The target is Cro, a DNA-binding transcriptional regulator from Aeromonas.

Target sequence: MRIEDPINYFGSATKAAAAIGYAKVCFGYWRNKNNGIVSERAAMRFVEVTNGALELGIEDYSVQPKQEERKQAA

Starting antibody, VH and VL, each chain numbered sequentially: VH: EVKLEESGGGLVQPGGSMKLSCVASGITFSKSGMSWVRQSPEKGLEWVAEIDNEAEDYATHYAASVKGRFTISRDDSKSSVYLQMNNLRPEDTGIYYCTTKEYGKNLKVYWGQGTSLTVSS VL: DIVLTQSPASLAVSLGQRATISCRASESVFTGDFNALNWFQQRPGQPPKLLIYAASDLASGVPARFSGSGSGTDFSLNIHPMEEDDTAMYFCQQEKTDVITFGGGTKLEIK

The predicted pose of the binder on its target:
Amino acid sequence: MRIEDPINYFGSATKAAAAIGYAKVCFGYWRNKNNGIVSERAAMRFVEVTNGALELGIEDYSVQPKQEERKQAA
Amino acid sequence: EVKLEESGGGLVQPGGSMKLSCVASGITFSKSGMSWVRQSPEKGLEWVAEIDNEAEDYATHYAASVKGRFTISRDDSKSSVYLQMNNLRPEDTGIYYCTTKEYGKNLKVYWGQGTSLTVSS
Amino acid sequence: DIVLTQSPASLAVSLGQRATISCRASESVFTGDFNALNWFQQRPGQPPKLLIYAASDLASGVPARFSGSGSGTDFSLNIHPMEEDDTAMYFCQQEKTDVITFGGGTKLEIK
């Protein structure tokens, strides 16, 4: 699950984080340290609260790809 | 190269008003959140306010000590952030920094050189 | 608001020795994935500079003699070996909440 997916679904990083009980600063962290991929725990929460409208993308969690630099700040 | 330049500081009497400005270059301003942080010998560093980008609906947040007296705003067409300060108190005296974050491989935090505000009779 | 308490307020350390600065939060700064606790250095006459973010991650261009540790409410900044250029004020900051707060600062100088 890319960070853009829950942001687009909920309308903002703030709203997405609130939906799963996380802090919005997590999106900056995932961009920096997780190649723009939502953590597995948070992604499972997003799948749950959206009843599967957001998809886990299981390939994102079996091997962490080497990160390319992302230009965009949240 | 990222550059933040603050302006608008000076001497003001208690109860007065002042507006600070910060012009940014070398960043994609419309995608950046902007903040003001102040510093005094008595209180050290104190976060004052932030304004998020358009994707966050330009949400604003304030420190309790300034809420209701200060207003943060931005003009993306001028790559500028502002701090309107009303009903100023001596404890608002300090150096006011404009700050922003850049998320990449590592977090970067940029600061201007600051503008001085003195609230005194 | 999350209150950050730094100790000591002032510290003198001999060249080559270890300096340790503590930061305690009034409540957890854990976001669910990481601790939203940063460390800043401010040399005299300069704006602050980021040293450590997410409790332990080194900022770009910061030497490896700086390190951060801790979790939840208790955090430390370590400098080893102490060098002349490390004479500065040091501040912790939390950004777990929308209301950001700083610690009161620690003055570090050469003994």
């Amino acid at each position: 699950m890319r960070i853009e997916d829950p942001i687009n679904y909920f309308g903002s990083a703030t709203k997405a984080a609130a939906a799963i009980g996380y802090a919005k600063v997590c999106f900056g962290y995932w961009r920096n340290k997780n190649n723009g991929i939502v953590s597995e725990r948070a992604a499972m929460r997003f799948v749950e609260v959206t009843n599967g409208a957001l998809e886990l993308g299981i390939e994102d969690y079996s091997v962490q790809p080497k990160q390319e630099e992302r230009k965009q700040a949240a | 190269e990222v550059k933040l330049e603050e302006s608008g500081g000076g001497l003001v009497q208690p109860g007065g008003s002042m507006k600070l400005s910060c012009v940014a270059s070398g960043i994609t301003f419309s995608k950046s959140g902007m903040s003001w942080v102040r510093q005094s010998p008595e209180k050290g560093l104190e976060w004052v306010a932030e304004i998020d980008n358009e994707a966050e609906d330009y949400a604003t947040h304030y420190a309790a000590s300034v809420k209701g007296r200060f207003t943060i705003s931005r003009d993306d067409s001028k790559s500028s952030v502002y701090l309107q300060m009303n009903n100023l108190r001596p404890e608002d005296t300090g150096i006011y920094y404009c700050t922003t974050k850049e998320y990449g491989k590592n977090l970067k935090v940029y600061w201007g050189q600051g503008t001085s505000l003195t609230v005194s009779s | 608001d999350i209150v950050l308490t730094q100790s000591p307020a002032s510290l003198a350390v001999s060249l080559g020795q270890r300096a340790t600065i503590s930061c305690r939060a009034s409540e957890s700064v854990f976001t669910g994935d990481f601790n939203a606790l940063n460390w800043f250095q401010q040399r005299p006459g300069q704006p602050p500079k980021l040293l450590i973010y997410a409790a332990s991650d080194l900022a770009s261009g910061v030497p490896a003699r700086f390190s951060g540790s801790g979790s939840g409410t208790d955090f430390s900044l370590n400098i080893h070996p102490m060098e002349e250029d490390d004479t500065a004020m040091y501040f912790c900051q939390q950004e777990k909440t929308d209301v950001i707060t700083f610690g009161g600062g620690t003055k570090l100088e050469i003994k």

Everything reported here, structures and effects alike, is computed: the complexes are predicted, then judged at the binding interface, and nothing has been measured.

In the starting design, VH Lys105 and VH Leu107, both in CDR-H3, only graze the target's Asn32. VL Phe34, in CDR-L1, lies against the target's Val25, Cys26 and Tyr29. Would changing VH lysine 105 to asparagine, VH leucine 107 to aspartate and VL phenylalanine 34 to methionine together be a step backward for this binder?

No, the prediction is a step forward, and this mutant becomes the best design so far. VH Asn105 now hydrogen-bonds to Asn32, and so does the backbone of VH Asp107. VL Met34 keeps all three of phenylalanine's neighbors. The whole pose shifts too, letting the side chain of VH Asn106 bond to the backbone of Val25. Polar residues probably suit polar Asn32, but the three mutations can't be credited separately.

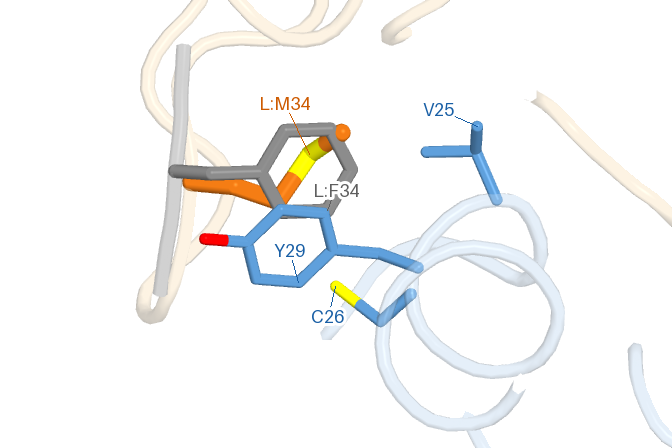
VL phenylalanine 34 to methionine, with the old side chain in gray, the new one in orange and the target's Val25, Cys26 and Tyr29 in blue. In every panel, a dashed line is a polar contact in that particular model; some don't hold up in repeat predictions, and the text doesn't count them.

In CDR-H2, VH Ala55 skims the target's Gly11 and Ser12, while VH Asp57 comes only loosely near Lys15. Categorise the mutant with VH alanine 55 to asparagine and VH aspartate 57 to glycine: affinity-enhancing, affinity-reducing, or affinity-neutral?

Affinity-neutral, by prediction, so the best design so far stays as it was. Asn55 touches the same two residues just as lightly, and Gly57 leaves Lys15 alone. Little contact was at stake at either position, which probably explains the small effect.

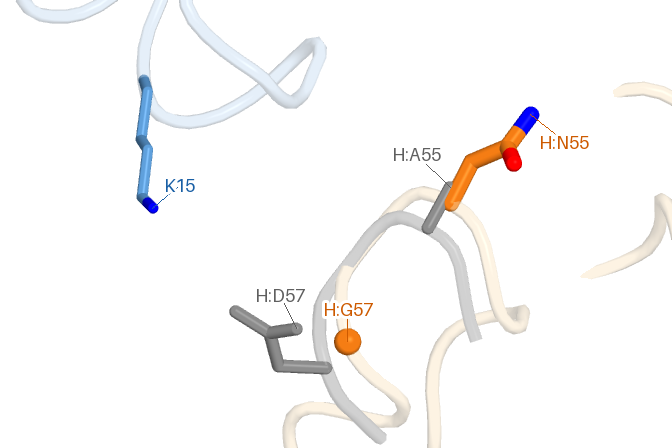
VH alanine 55 to asparagine and VH aspartate 57 to glycine, with the target's Lys15.

VH Tyr103, in CDR-H3, offers a backbone hydrogen bond to the target's Arg31. VL Gly32, in CDR-L1, lies close to Tyr22 without much contact. Judge the variant with VH tyrosine 103 to histidine and VL glycine 32 to aspartate: does predicted binding to the target drop?

Yes, it drops, and the mutant is set aside. Yet VL Asp32 gains hydrogen bonds to the target's Tyr22, Trp30 and Ser39, and VH His103 keeps the backbone bond to Arg31. The one recorded loss is contact between the neighboring VL Asp33 and Tyr22. These contacts don't explain the result, and the two mutations can't be separated.

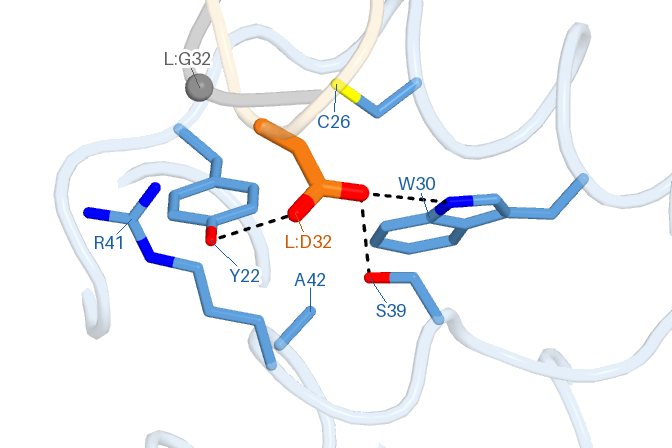
VL glycine 32 to aspartate, with the target's Tyr22, Trp30 and Ser39 among the residues nearby.

VH Ala55 returns, this time by itself; it still only skims Gly11 and Ser12. Could you please describe how the VH alanine 55 to asparagine variant is predicted to fare against the best design so far?

It fares about equally, and the best design is unchanged. Asn55 touches Gly11 and Ser12 no more firmly than alanine did. Elsewhere, VH Asp107 gains a hydrogen bond to Asn32, while VH Gly104 loses its backbone bond to Arg31 and VL Asp57 loses contact with Lys33. An edge position like this probably has little influence on its own.

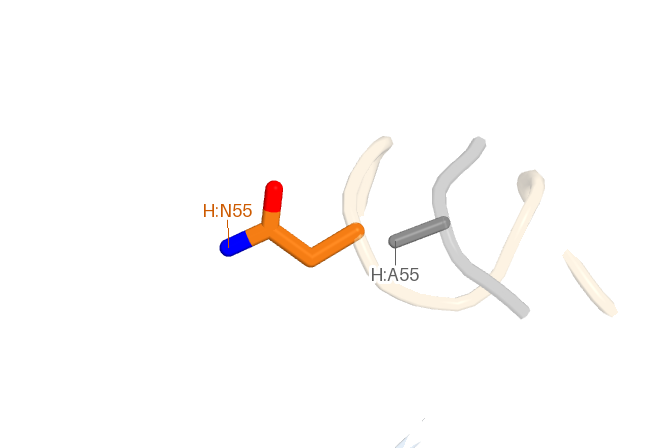
VH alanine 55 to asparagine, where no target residue is close enough to be drawn.

VH Asn105 holds a hydrogen bond to the target's Asn32, and VL Asp98, in CDR-L3, passes near Lys24 with little contact. Would VH asparagine 105 to serine plus VL aspartate 98 to asparagine be a step backward?

No, the prediction is more like standing still, and neither mutation is kept. Ser105 is also polar and keeps the hydrogen bond to Asn32, which may be why the swap is tolerated. VL Asn98 stays as loosely placed near Lys24 as aspartate was. VH Asn106 does lose its bonds to Val25 and Asn32, with no clear predicted cost.

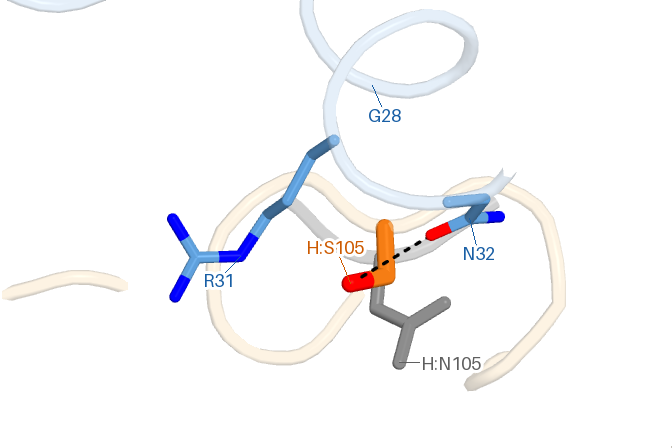
VH asparagine 105 to serine, with the target's Gly28, Arg31 and Asn32.

VH Gly104, in CDR-H3, makes a backbone hydrogen bond to the target's Arg31. VL Asp57, in CDR-L2, forms a salt bridge with Lys33. Categorise the mutant with VH glycine 104 to phenylalanine and VL aspartate 57 to phenylalanine: affinity-enhancing, affinity-reducing, or affinity-neutral?

Affinity-neutral, as far as the prediction can tell, and the best design so far stands. VH Phe104 reaches Ile7, Ala13, Phe27 and Arg31 while keeping its backbone bond. VL Phe57 gives up the salt bridge but touches Tyr29 and Lys33. New nonpolar contact may offset the lost charge pairing, though the pair can't show which mutation does what.

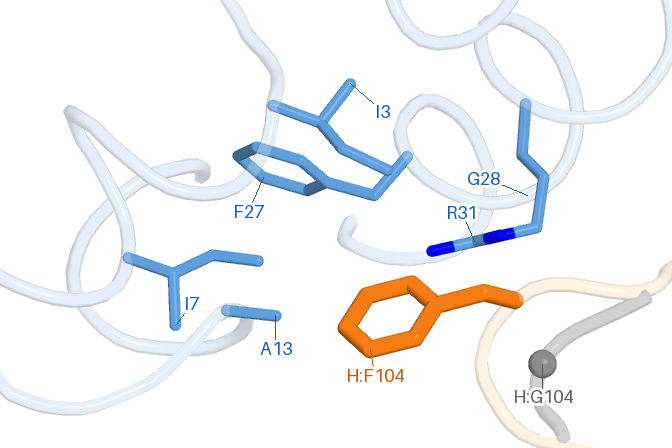
VH glycine 104 to phenylalanine, with the target's Ile7, Ala13, Phe27 and Arg31 among the residues nearby.

VL Lys96, in CDR-L3, makes only light contact with the target's Ala23. Judge the VL lysine 96 to arginine variant: does predicted binding to the target drop?

No, it holds steady, and lysine stays. Arg96 meets Ala23 just as lightly. Swapping one positive side chain for another, at a spot with so little contact, probably changes too little to matter.

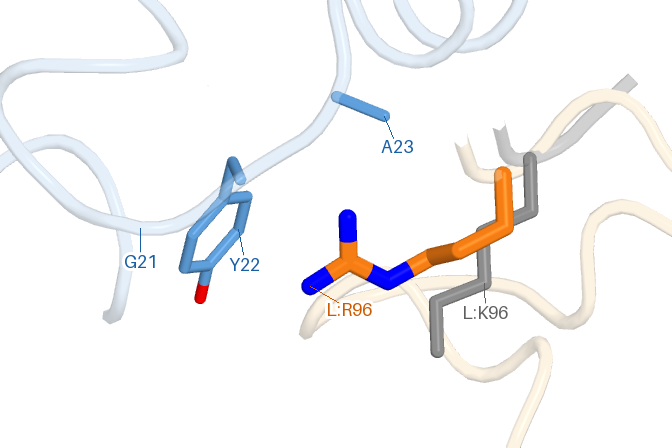
VL lysine 96 to arginine, with the target's Gly21, Tyr22 and Ala23.

VL Thr31, in CDR-L1, sits against the target's Ala23 and Cys26. Could you please describe how the VL threonine 31 to leucine variant is predicted to fare against the best design so far?

It fares worse, so threonine remains. Leu31 keeps Ala23, swaps Cys26 for Tyr22, and the neighboring VL Asp33 loses its contact with Trp30. Because this mutation is alone, the predicted drop belongs to it. Leucine's larger, wholly nonpolar side chain may simply fit here less well than threonine.

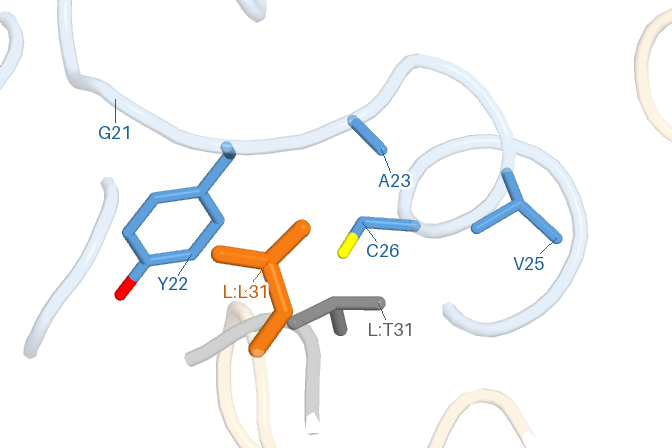
VL threonine 31 to leucine, with the target's Tyr22, Ala23 and Cys26 among the residues nearby.

VH Asn106 bonds through its side chain to the backbone of the target's Val25, touches Gly28, and adds a backbone bond to Asn32. VL Thr31 rests on Ala23 and Cys26, and VL Gly32 is close to Tyr22. Would VH asparagine 106 to glutamine, VL threonine 31 to aspartate and VL glycine 32 to leucine together be a step backward?

Yes, binding is predicted to worsen, and none of the three is carried forward. VH Gln106 makes only light contact with Val25 and Tyr29. VL Asp31 bonds to the backbone of Ala23, and VL Leu32 reaches Tyr22 and Arg41. Meanwhile VH Asn105 loses its bond to Asn32, and VL Asp33 loses its bond to Trp30. Those lost polar contacts may contribute, but the blame can't be divided.

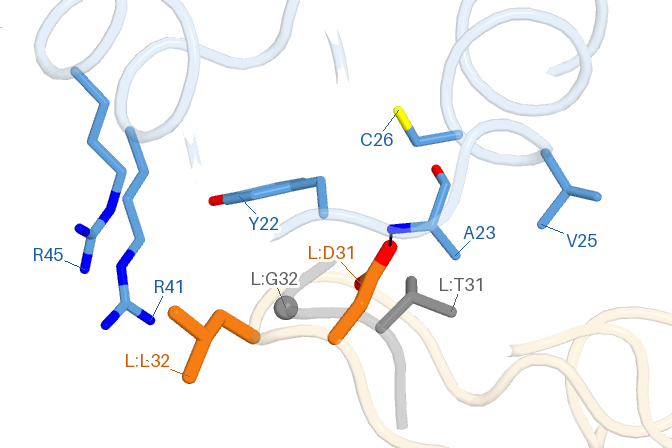
VL threonine 31 to aspartate and VL glycine 32 to leucine, with the target's Tyr22, Ala23 and Arg41 among the residues nearby.

VH Tyr103 offers its backbone to the target's Arg31, VH Asn105 hydrogen-bonds to Asn32, and VL Asp57 pairs with Lys33. Categorise the mutant with VH tyrosine 103 to aspartate, VH asparagine 105 to aspartate and VL aspartate 57 to asparagine: affinity-enhancing, affinity-reducing, or affinity-neutral?

Affinity-neutral, the prediction says, leaving the best design in place. VH Asp103 keeps the backbone bond, VH Asp105 still bonds to Asn32, and VL Asn57 replaces the salt bridge to Lys33 with a hydrogen bond. Polar partners are largely preserved, which probably accounts for the steady result.

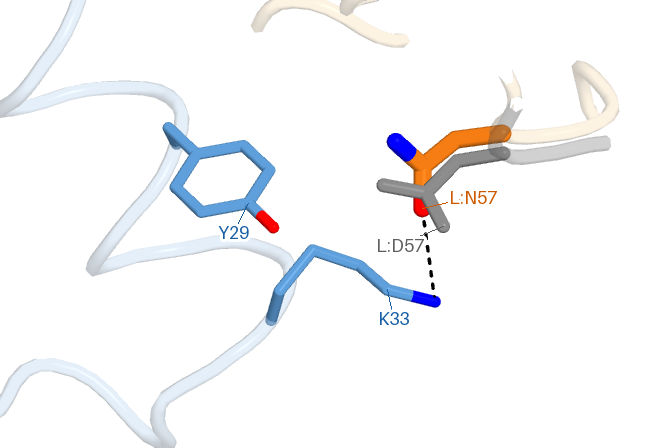
VL aspartate 57 to asparagine, with the target's Tyr29 and Lys33.

VH Glu56, in CDR-H2, bonds to the target's Thr14 and to the backbones of Ala13 and Thr14. Its neighbor VH Asp57 is only loosely near Lys15, and VL Thr31 covers Ala23 and Cys26. Judge the variant with VH glutamate 56 to proline, VH aspartate 57 to arginine and VL threonine 31 to phenylalanine: does predicted binding to the target drop?

Yes, it drops sharply, and the mutant is discarded. The model can't place it on Cro with confidence, so there are no new contacts to interpret. Proline can't replace glutamate's side-chain hydrogen bonds, and arginine brings positive charge toward Lys15. Either could plausibly hurt, but the three mutations arrive together.

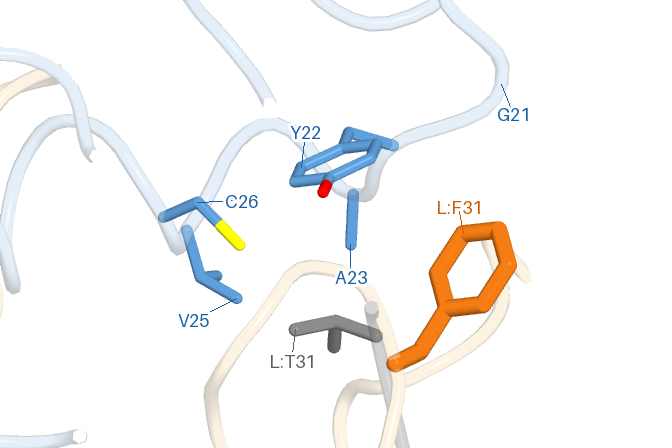
VL threonine 31 to phenylalanine, with the target's Tyr22, Ala23 and Cys26 among the residues nearby.

VH Gly104 comes up again, alone, with its backbone bond to the target's Arg31. Could you please describe how the VH glycine 104 to arginine variant is predicted to fare against the best design so far?

It fares about equally, and glycine stays. Arg104 grazes several residues, including Ile7, Ala13, Phe27 and Arg31, without settling firmly on any. Its positive charge near Arg31 may limit what the longer side chain can add.

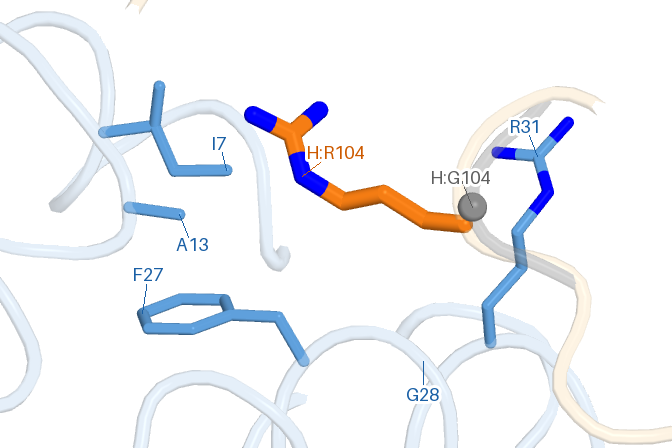
VH glycine 104 to arginine, with the target's Ile7, Ala13, Phe27, Gly28 and Arg31.

VL Thr31 still lies on the target's Ala23 and Cys26, beside VL Gly32 near Tyr22. Would VL threonine 31 to phenylalanine with VL glycine 32 to histidine be a step backward?

Yes, binding is predicted to worsen by a wide margin, and both original residues stay. Yet VL Phe31 keeps Ala23 and Cys26, and VL His32 makes closer contact with Tyr22. The losses lie elsewhere: VH Asn105 no longer bonds to Asn32, nor VL Asp33 to Trp30. Two larger side chains may crowd this part of the loop, though neither is tested alone.

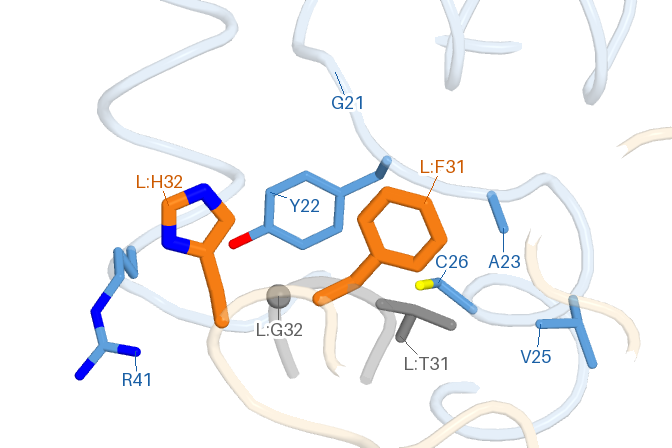
VL threonine 31 to phenylalanine and VL glycine 32 to histidine, with the target's Tyr22, Ala23 and Cys26 among the residues nearby.

VH Asn106, in CDR-H3, bonds to the backbone of the target's Val25, touches Gly28, and gives Asn32 a backbone bond. Categorise VH asparagine 106 to valine: affinity-enhancing, affinity-reducing, or affinity-neutral?

Affinity-enhancing, by prediction, and this mutant becomes the best design so far. Val106 gives up the side-chain bond to Val25 and instead lies against Gly28, Tyr29 and Asn32. The gain comes despite the loss of VH Asn105's bond to Asn32. A compact nonpolar side chain probably suits the surface beside aromatic Tyr29 better than a polar one.

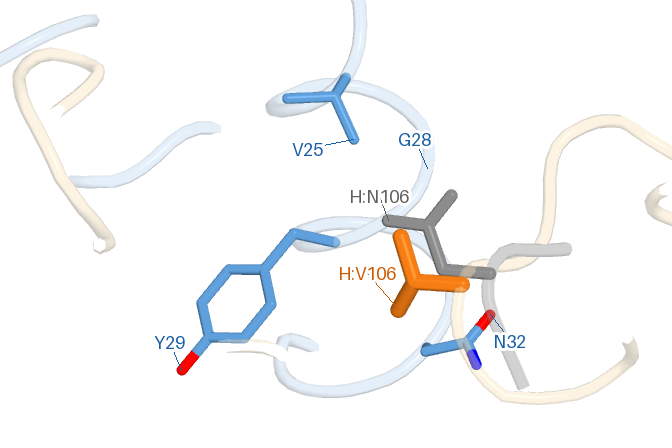
VH asparagine 106 to valine, with the target's Val25, Gly28, Tyr29 and Asn32.

VH Gly33, in CDR-H1, and VH Val109, in CDR-H3, have no lasting contact with the target. Judge the variant with VH glycine 33 to leucine and VH valine 109 to isoleucine: does predicted binding to the target drop?

No, it climbs, and both mutations are carried forward in the new best design so far. Leu33 only brushes Lys24, and Ile109 still touches nothing on Cro. Direct contacts don't explain the gain. The larger nonpolar side chains may help support the binding loops from within the antibody, but that is a guess, and the pair isn't separated.

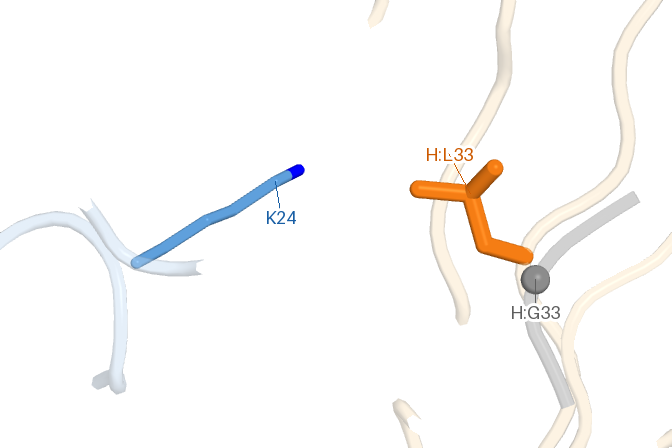
VH glycine 33 to leucine, with the target's Lys24.

VL Tyr53, a framework residue beside CDR-L2, lies against the target's Lys33. Could you please describe how the VL tyrosine 53 to glycine variant is predicted to fare against the best design so far?

It fares worse, so tyrosine stays. Gly53 has no side chain to cover Lys33, and that contact disappears. As this is the only mutation, the predicted loss can be assigned to it, and the missing aromatic contact is the likely reason.

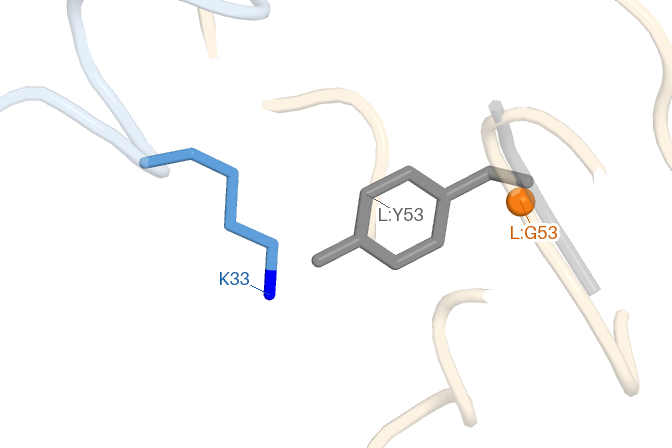
VL tyrosine 53 to glycine, with the target's Lys33.

The overall best is therefore the mutant that added VH Leu33 and Ile109 to the earlier gains. It is predicted to be far better than the starting design, though confidence in its modelled interface is only moderate.

Final design, VH and VL: VH: EVKLEESGGGLVQPGGSMKLSCVASGITFSKSLMSWVRQSPEKGLEWVAEIDNEAEDYATHYAASVKGRFTISRDDSKSSVYLQMNNLRPEDTGIYYCTTKEYGNVDKIYWGQGTSLTVSS VL: DIVLTQSPASLAVSLGQRATISCRASESVFTGDMNALNWFQQRPGQPPKLLIYAASDLASGVPARFSGSGSGTDFSLNIHPMEEDDTAMYFCQQEKTDVITFGGGTKLEIK

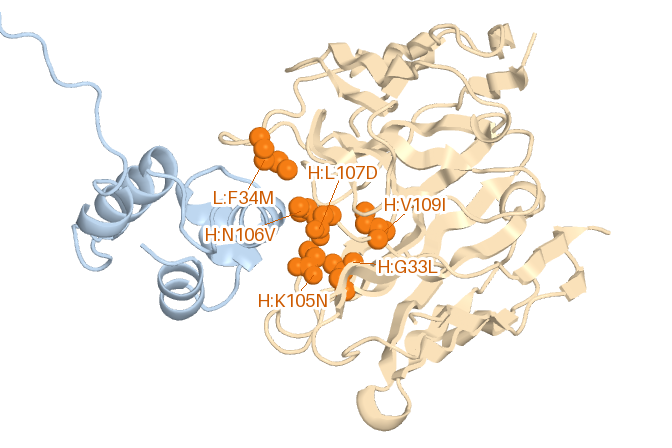
The whole final complex, with the target in pale blue, the binder in pale orange and the side chains that differ from the start as orange spheres.

What do the predictions favor against Cro? Acidic side chains in CDR-H2 face its lysines and polar groups: VH Glu50 and Asp52 pair with Lys24, and Glu56 bonds around Ala13 and Thr14. The first two were never varied, and Glu56 changed only within a failed triple mutant, so keeping them is prudent rather than proven. In CDR-H3, position 105 seems to need a small polar side chain near Asn32, with asparagine, serine and aspartate all tolerated. Position 106 favors compact, nonpolar valine beside Tyr29. Position 104 tolerates much but has yielded no gain.

On VL, keep Thr31: leucine alone costs predicted binding, and aspartate and phenylalanine appear only in mutants that lose. Gly32 is best left alone too, though its replacements never appear by themselves. Keep an aromatic residue at Tyr53 over Lys33; nearby Asp57 looks more flexible. Above all, avoid judging a mutation by its new contacts alone, since several mutants here gain contacts and are still predicted to bind worse.